A helical glutamate, hydrogen-bonded by two heavy-chain loops at once, marks the site where an antibody Fv is modelled on a DinB-like domain-containing protein from Capnocytophaga. All structures and effects of sequence changes described here are inferred by computation, not measured.

Target sequence: MDTLILKTQFEANFGLILKNLEGISAEESLIFPQNEANCVNWLLGHLIYSRNLVLKILGKNSVWNDEHFAFYGRYINAKDVTEKLIDFELLKSYFQQTYKPLMDGLEQFENQPKSNIVELSFLSLHEIYHCGQIGYARRLLGKEGMIK

Starting Fv: VH: DVQLQESGPSLVKPSQTLSLTCSVTGDSVSKDSWSWIRKFPGNRLEYMGYVRLLRGAIYNPSLKSRISITRDTSKNQYYLDLNSVTTEDTATYYCANRILDYWGQGTLVTVSA VL: DIVLTQSPATLSVTPGNSVSLSCRASQSVDIALHWYQQKSHESPRLLIKFANELVSGIPSRFSGSGSGTDFTLSINSVETEDFGMYFCQQGLSKIFTFGGGTKLEIK

A model of the two together, with the target as the first chain:
């Protein structure tokens, strides 16, 4: 039961995030909607950071070197790390690489403590929250909404 | 789709400035960052730098005091200026987008007296 | 700077045989390693991006593998059109670097 629900959520999130990224160029991904709002580049990097936390819970390796990309982590204001942000195509490649190990780990997810299940549930909701932020940012860039 | 075309002189004298233009068609220069690369005799490739829309250019440190990469979005072009050239700057110069999946045809620039 | 070392410098092969080209990075570039083909009087052509992603329109006989510091480009059943120069490129740092190239030539 818990495995099916979590797998369904993370798979749906992956597809929705990809839909919201369609047609956003590398330079557009670096445009900040407002002074305090995060750009699409940082939001995608933050989603990869969060998926690496999921992979850790599932006993899988991160798709990147966590120390090298800590500027996508918690408590970071994207405008303070603008010059560190990496190429958008590299981010998209890292994001694609999270899919298989995450789905495999959920398929093999057995005998986990309740705290892991709760944390995975929150991380799934955290993904859709940031997916919504990307959707809003794409509208501000003048693009069609992909999730209606 | 996206096409890039270099233009500029094929012969430049030592101590002068090498100036090249890259014309971009099929997409807006404002949607990507844009690179200059050169290939020396002997097949050594060097990434010279790139220009971004909002934050200026990033240059190879080996060229920083001599190089300028700029853009003109109204003409859909970007430019290379390399100051104080020597015969060691003789190379084929390429324009390309940031991730190097679109390249111009290349233009050979010879630096000689 | 991240130095990329390609080996061998020249590889002679009879068409129909398979080959592997090596690229070694002086420090980890994670997956940010790309492969290019350049024939005489042509621009470089991107073959493989991000270590193992085949670019659209490139024949399936080309494949890439590796991560970190050791990378391989494989060509199954080399065809006469495949002869030329092959370069690897790291895309991790702001200023990219290239390997010295491997010349693939007919035996």
């Amino acid at each position: 039961m818990d495995t099916l629900i979590l797998k369904t959520q993370f798979e749906a999130n992956f597809g929705l995030i990809l839909k919201n990224l369609e047609g956003i160029s590398a330079e557009e991904s670096l445009i900040f909607p407002q002074n305090e709002a995060n750009c699409v580049n940082w939001l995608l990097g933050h989603l990869i950071y969060s998926r690496n936390l999921v992979l850790k819970i599932l006993g899988k390796n991160s798709v990147w070197n966590d120390e090298h990309f800590a500027f996508y982590g918690r408590y970071i204001n994207a405008k303070d790390v603008t010059e560190k942000l990496i190429d958008f195509e590299l981010l998209k490649s890292y994001f694609q690489q999270t899919y298989k190990p995450l789905m495999d780990g959920l398929e093999q997810f057995e005998n986990q403590p309740k705290s892991n299940i709760v944390e995975l549930s929150f991380l799934s909701l955290h993904e859709i929250y940031h997916c919504g932020q990307i959707g809003y940012a794409r509208r501000l860039l003048g693009k069609e909404g992909m999730i209606k | 789709d996206v096409q890039l075309q270099e233009s500029g002189p094929s012969l430049v004298k030592p101590s002068q400035t090498l100036s090249l233009t890259c014309s971009v068609t099929g997409d807006s220069v404002s949607k990507d960052s844009w690179s200059w690369i050169r290939k020396f005799p002997g097949n050594r490739l060097e990434y010279m730098g790139y220009v971004r829309l909002l934050r200026g250019a990033i240059y190879n440190p080996s060229l920083k005091s001599r190089i300028s990469i700029t853009r003109d979005t109204s003409k859909n072009q970007y430019y290379l200026d390399l100051n104080s050239v020597t015969t060691e700057d003789t190379a084929t110069y390429y324009c390309a987008n940031r991730i190097l999946d679109y390249w111009g045809q290349g233009t050979l620039v010879t630096v000689s007296a | 700077d991240i130095v990329l070392t390609q080996s061998p410098a020249t590889l002679s092969v009879t068409p129909g045989n398979s080959v592997s080209l090596s690229c070694r990075a002086s420090q980890s570039v994670d997956i940010a390693l790309h492969w290019y083909q350049q024939k005489s009087h042509e621009s470089p052509r991107l073959l493989i991006k991000f270590a193992n992603e085949l670019v659209s329109g490139i024949p399936s006989r080309f494949s890439g593998s590796g991560s970190g510091t050791d990378f391989t480009l494989s060509i199954n059943s080399v065809e006469t059109e495949d002869f030329g120069m092959y370069f690897c490129q790291q895309g991790l740092s702001k200023i990219f670097t290239f390997g010295g190239g491997t010349k693939l030539e007919i035996k």

Numbering is sequential along each chain. Binder residues are labelled VH or VL, and unlabelled residues belong to the target. At the outset, VH meets that glutamate, E27, along with E83, D87 and E89, while VL rests mainly on the helix bearing L90, S93, Y94 and Q97. Each mutant is made from, and compared with, the best design so far, called the parent.

## Mutant 1

The combination of VH L53→N, VL I31→M and VL A32→V is worth a look, because it sharply impairs predicted binding. In the parent, VH L53 in CDR-H2 lies against E27 and hydrogen-bonds to it through the backbone. In CDR-L1, VL I31 contacts L90, Y94 and Q97, and VL A32 touches L90. The mutant cannot be placed reliably. Reshaping both light-chain residues may spoil a close nonpolar fit, but the three effects cannot be separated.

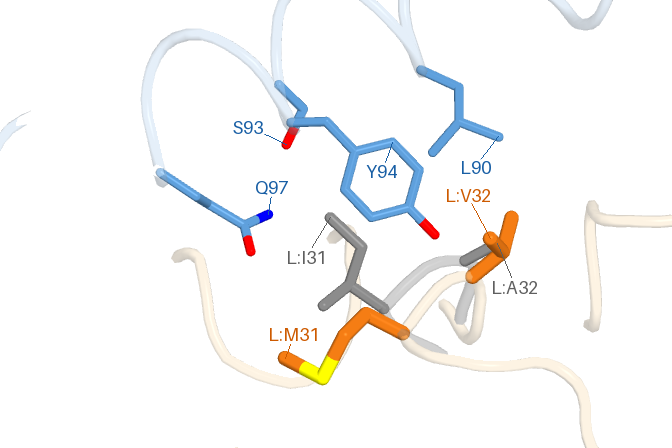
VL I31→M and VL A32→V near L90, S93, Y94 and Q97, with old side chains gray, new ones orange and target residues blue. These views use one predicted model apiece and draw its polar contacts as dashes; the discussion ignores those that don't recur across predictions.

## Mutant 2

Should VH K31→R, VH L54→V and VH I99→M be adopted, the target is predicted to be held more tightly. VH R31 in CDR-H1 keeps the lysine's backbone hydrogen bond to S25, now rests against that residue, and adds a salt bridge to E28, although it approaches the like-charged K143. In CDR-H3, VH M99 extends the isoleucine's packing from E89 to D87 as well. VH L54 grazes E27 and I31, and the valine only E27. The longer reach of arginine and methionine plausibly helps, though no replacement is isolated. This mutant becomes the parent.

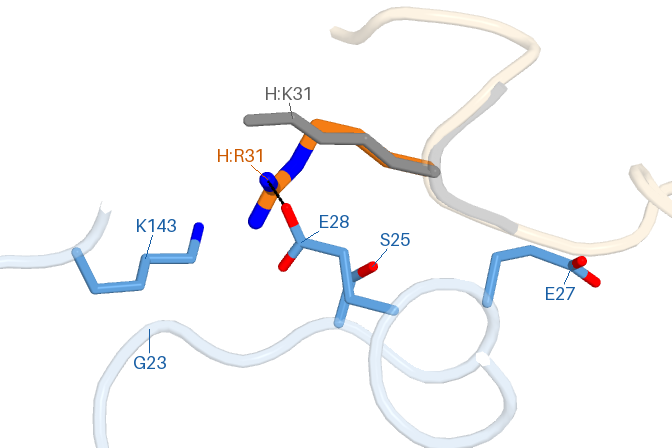
VH K31→R with G23, S25, E27, E28 and K143.

## Mutant 3

When VH R52→D, VL E53→D and VL K94→R enter the binder, predicted affinity falls steeply. In the parent, VH R52 pairs with E83, VL E53 hydrogen-bonds to S93, and VL K94 bonds to the E83 backbone. No dependable complex emerges for the mutant. An aspartate near E27 and E83 may be repelled, and the shortened VL D53 may fall short of S93, but neither idea is tested alone.

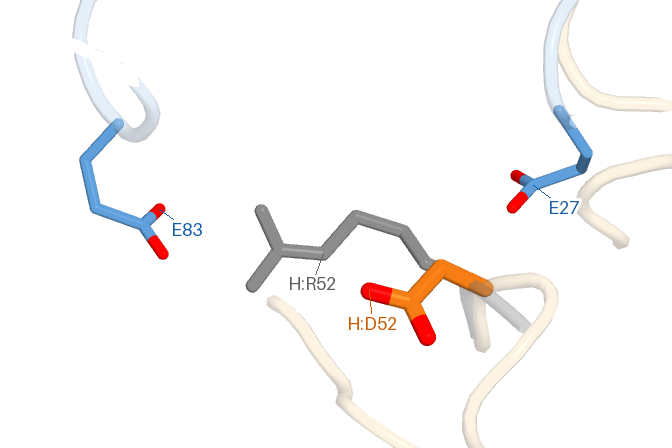
VH R52→D, overlaid on the parent's pose, with E27 and E83.

## Mutant 4

VH D101→V merits attention, because it improves predicted binding. Neither aspartate nor valine at this CDR-H3 position makes a lasting contact with the target, so the contacts do not explain the gain. Removing a negative charge from a binder facing an acidic site could help, as could a shift in loop shape. The valine is carried forward.

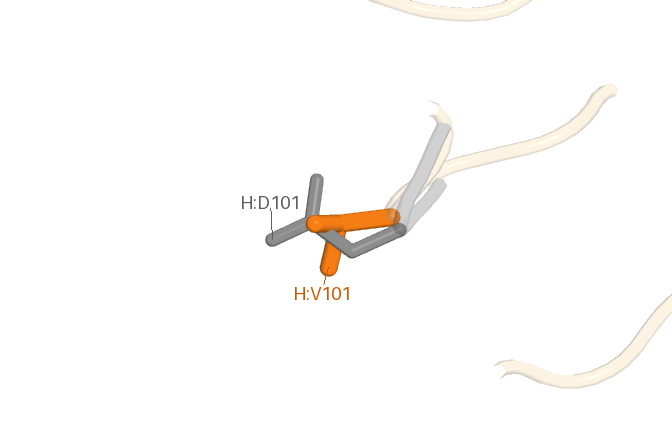
VH D101→V, with no target residue close enough to be drawn.

## Mutant 5

If VL I31→F is adopted, the expected hold on the target is much weaker. The isoleucine fits against L90, Y94 and Q97, whereas the phenylalanine mutant has no credible pose. Both side chains are hydrophobic, which suggests that shape matters here and that a rigid ring is too bulky for this helical surface.

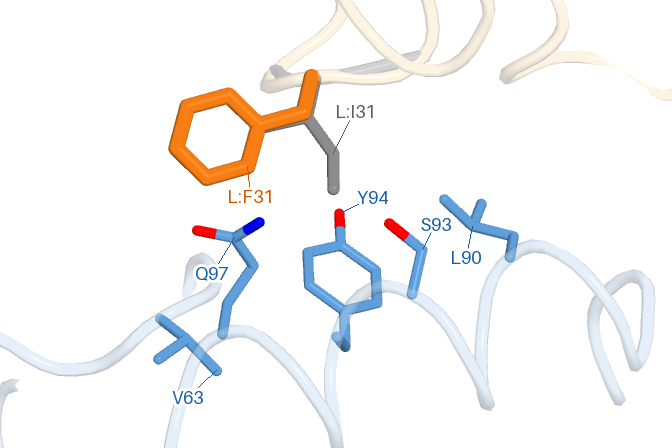
VL I31→F, overlaid on the parent's pose, with V63, L90, S93, Y94 and Q97.

## Mutant 6

With VH R52→G in the binder, predicted affinity rises. The arginine's salt bridge to E83 disappears, and the glycine only brushes E27. VH R55 also loses a salt bridge to E83, and VH L53 no longer packs against E27. In exchange, VH R31 forms a backbone-to-backbone hydrogen bond with E27, while VH V54 bonds to E27 through its backbone and settles against L30.

Glycine probably gives CDR-H2 the room or flexibility to sit better on this helix, without the negative charge that aspartate brings in mutant 3. The salt bridges to E83 appear dispensable. This mutant is the new parent.

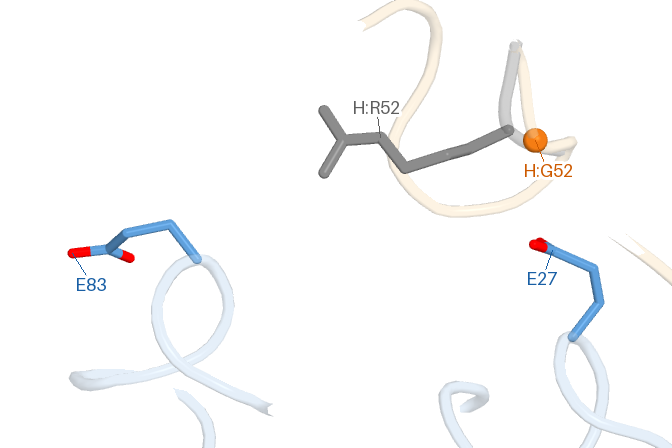
VH R52→G with E27 and E83.

## Mutant 7

The set VH I58→V, VL I31→F and VL V55→A is of interest, because it greatly weakens modelled binding. VH I58 and VL V55, both in second CDR loops, have no regular contact with the target, and the mutant's placement is uncertain. The phenylalanine, which again supplants the isoleucine on L90, Y94 and Q97, is the likeliest cause given mutant 5.

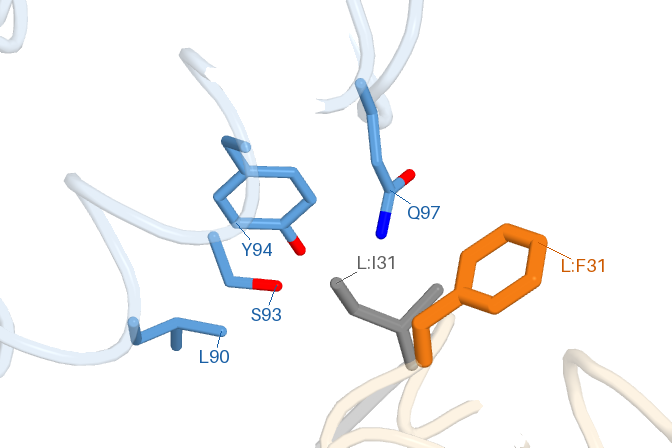
VL I31→F, overlaid on the parent's pose, with L90, S93, Y94 and Q97.

## Mutant 8

Should VL L92→R be adopted, the target is expected to be held far more weakly. The CDR-L3 leucine only skims F69 and L90, yet the arginine mutant yields no trustworthy pose. A long, charged side chain may be poorly accommodated beside these nonpolar residues, even though the site as a whole is acidic.

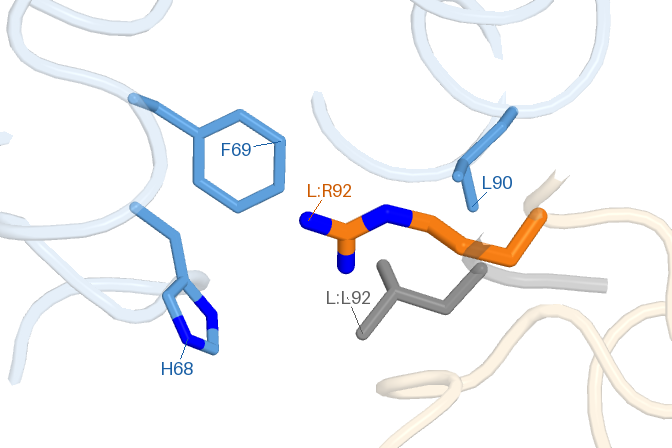
VL L92→R with H68, F69 and L90.

## Mutant 9

When VL I31→F is put alone into the current parent, predicted affinity drops sharply. The isoleucine's fit against L90, Y94 and Q97 again gives way to an unresolved complex. The glycine now at VH position 52 evidently does not make the ring easier to accommodate.

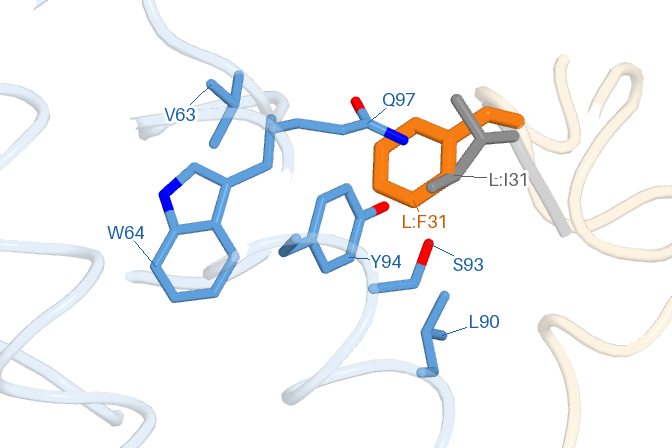
VL I31→F, overlaid on the parent's pose, with V63, W64, L90, S93, Y94 and Q97.

## Mutant 10

Combining VH I58→V, VL I31→F and VL S93→G is informative, because it severely impairs predicted binding. Like VH I58, VL S93 in CDR-L3 makes no persistent target contact, and the mutant is not docked convincingly. The phenylalanine facing L90, Y94 and Q97 suffices for such a loss, so little is learned about its companions, except that they do not rescue it.

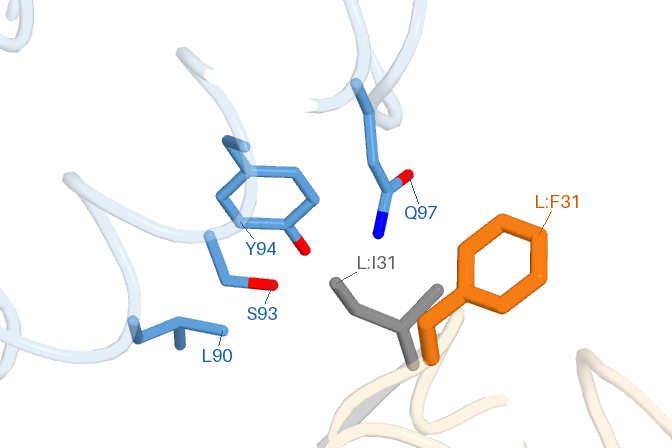
VL I31→F, overlaid on the parent's pose, with L90, S93, Y94 and Q97.

## Mutant 11

If VH M99→K is adopted, the predicted hold on the target is far weaker. Methionine lies against D87 and E89, and lysine might seem a natural partner for these acids, but no reliable pose results. Both isoleucine and methionine are accommodated here, suggesting that the position needs nonpolar packing. A lysine could be costly to bury, particularly next to VH R98, which already pairs with D87.

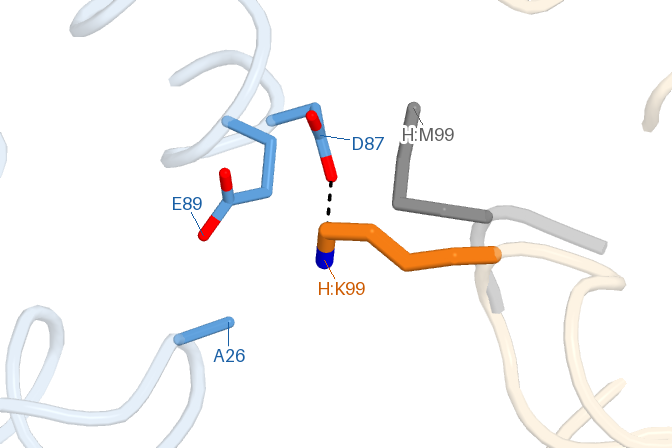
VH M99→K with A26, D87 and E89.

## Mutant 12

With VH S30→H, VH R55→G and VL F96→Y in the binder, computed affinity falls a long way. In the parent, VH R55 packs against L30 and T82 and hydrogen-bonds to the backbones of T82 and L85. VH S30 and VL F96 merely graze E27 and D87, respectively. The mutant has no well-defined pose. Glycine cannot supply the arginine's side-chain contacts, making it a plausible but unisolated cause.

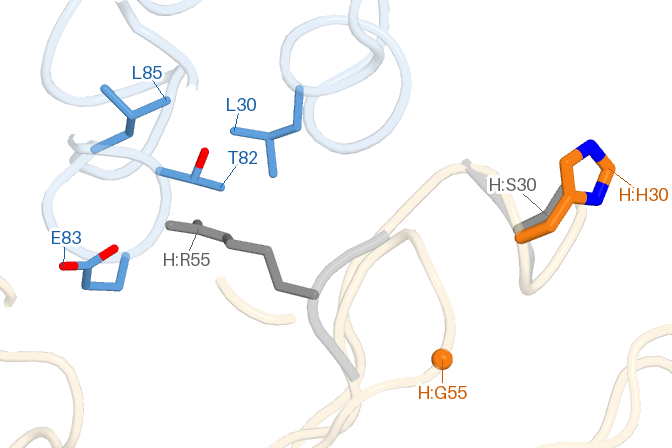
VH R55→G and VH S30→H, overlaid on the parent's pose, with L30, T82, E83 and L85.

## Mutant 13

The CDR-H1 replacements VH S30→F, VH R31→S and VH D32→R deserve a look, because together they strongly impair predicted binding. The parent's VH R31 engages S25, E27 and E28, while its neighbours lightly touch E27 and, for VH D32, A26. The mutant's position on the target is left in doubt. Serine cannot form the salt bridge to E28, and the enlarged flanking residues may crowd the helix, but their shares are unknown.

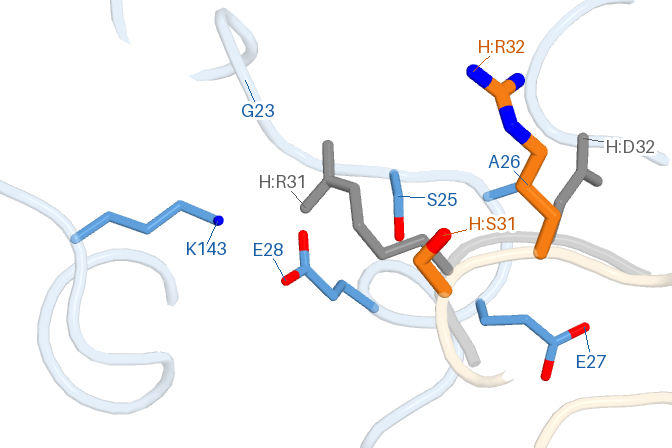
VH R31→S and VH D32→R, overlaid on the parent's pose, with S25, A26, E27, E28 and K143.

## Mutant 14

Should VL F96→Y be adopted alone, the target is predicted to be held more weakly. The CDR-L3 phenylalanine just reaches D87, and the tyrosine forms a hydrogen bond to it. However, the backbone-to-backbone bond between VH R31 and E27 is lost. Accommodating the hydroxyl may shift the Fv enough to outweigh the new bond. The loss is milder than in mutant 12, implicating the VH replacements there.

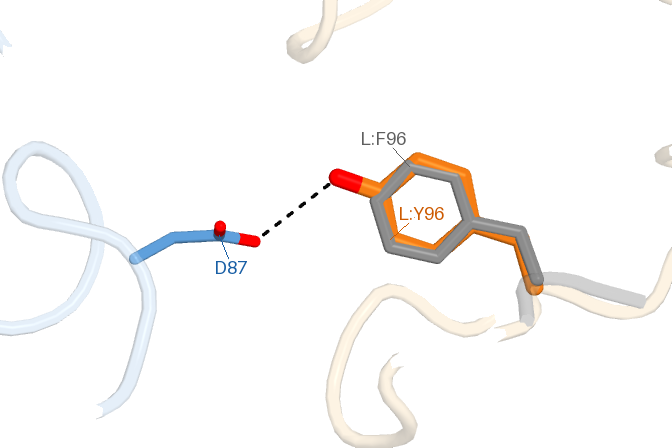
VL F96→Y with D87.

## Mutant 15

When VH R31→N is introduced, predicted affinity falls markedly. The arginine bonds to S25 and E27 through its backbone and to E28 through its charge, whereas the asparagine mutant cannot be positioned with confidence. Asparagine could in principle retain the backbone bonds, so the side chain seems to matter. Lysine and arginine both support a pose, while asparagine and the serine-containing mutant do not, pointing to a need for length and positive charge.

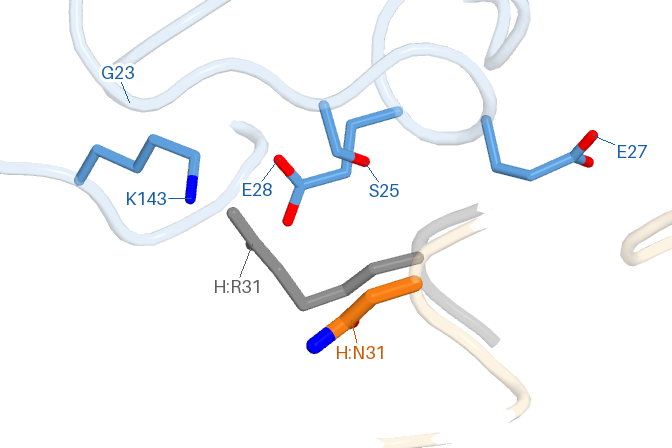
VH R31→N, overlaid on the parent's pose, with G23, S25, E27, E28 and K143.

## What the predictions favor

The best design is mutant 6, which carries VH K31→R, R52→G, L54→V, I99→M and D101→V with VL unchanged. Its predicted binding is far better than that of the starting Fv, although the modelled interface is only moderately certain.

Final Fv: VH: DVQLQESGPSLVKPSQTLSLTCSVTGDSVSRDSWSWIRKFPGNRLEYMGYVGLVRGAIYNPSLKSRISITRDTSKNQYYLDLNSVTTEDTATYYCANRMLVYWGQGTLVTVSA VL: DIVLTQSPATLSVTPGNSVSLSCRASQSVDIALHWYQQKSHESPRLLIKFANELVSGIPSRFSGSGSGTDFTLSINSVETEDFGMYFCQQGLSKIFTFGGGTKLEIK

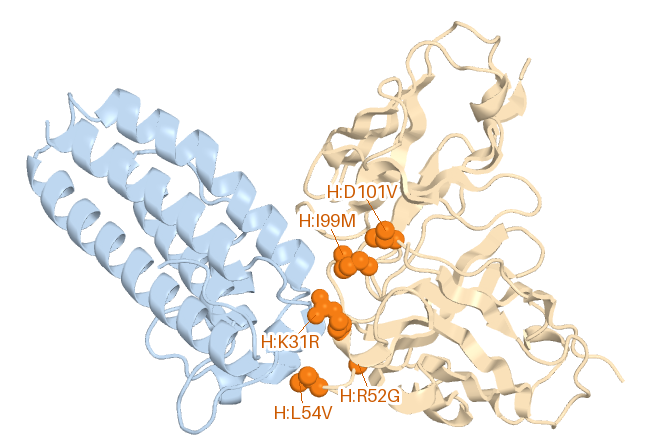
The whole final complex, with the target pale blue, the binder pale orange and side chains that differ from the start as orange spheres.

Around E27, the predictions favor a long basic residue at VH 31 that reaches E28, and glycine at VH 52, which appears to let the backbones of VH R31 and VH V54 join VH S33 and VH L53 in bonding to E27. The best design also retains VH R55 against L30, T82 and L85. At D87 and E89, it pairs VH R98 with an uncharged packing residue at VH 99. Just off the interface, valine is preferred to aspartate at VH 101.

On the L90 helix, the favored arrangement is compact and nonpolar, with VL I31 and VL A32 flanked by VL F50 and by hydrogen bonds from VL D30 and VL E53. The predictions argue against phenylalanine at VL 31, short neutral residues at VH 31, tyrosine at VL 96, and positive charge at VH 99 or VL 92, however acidic the site appears.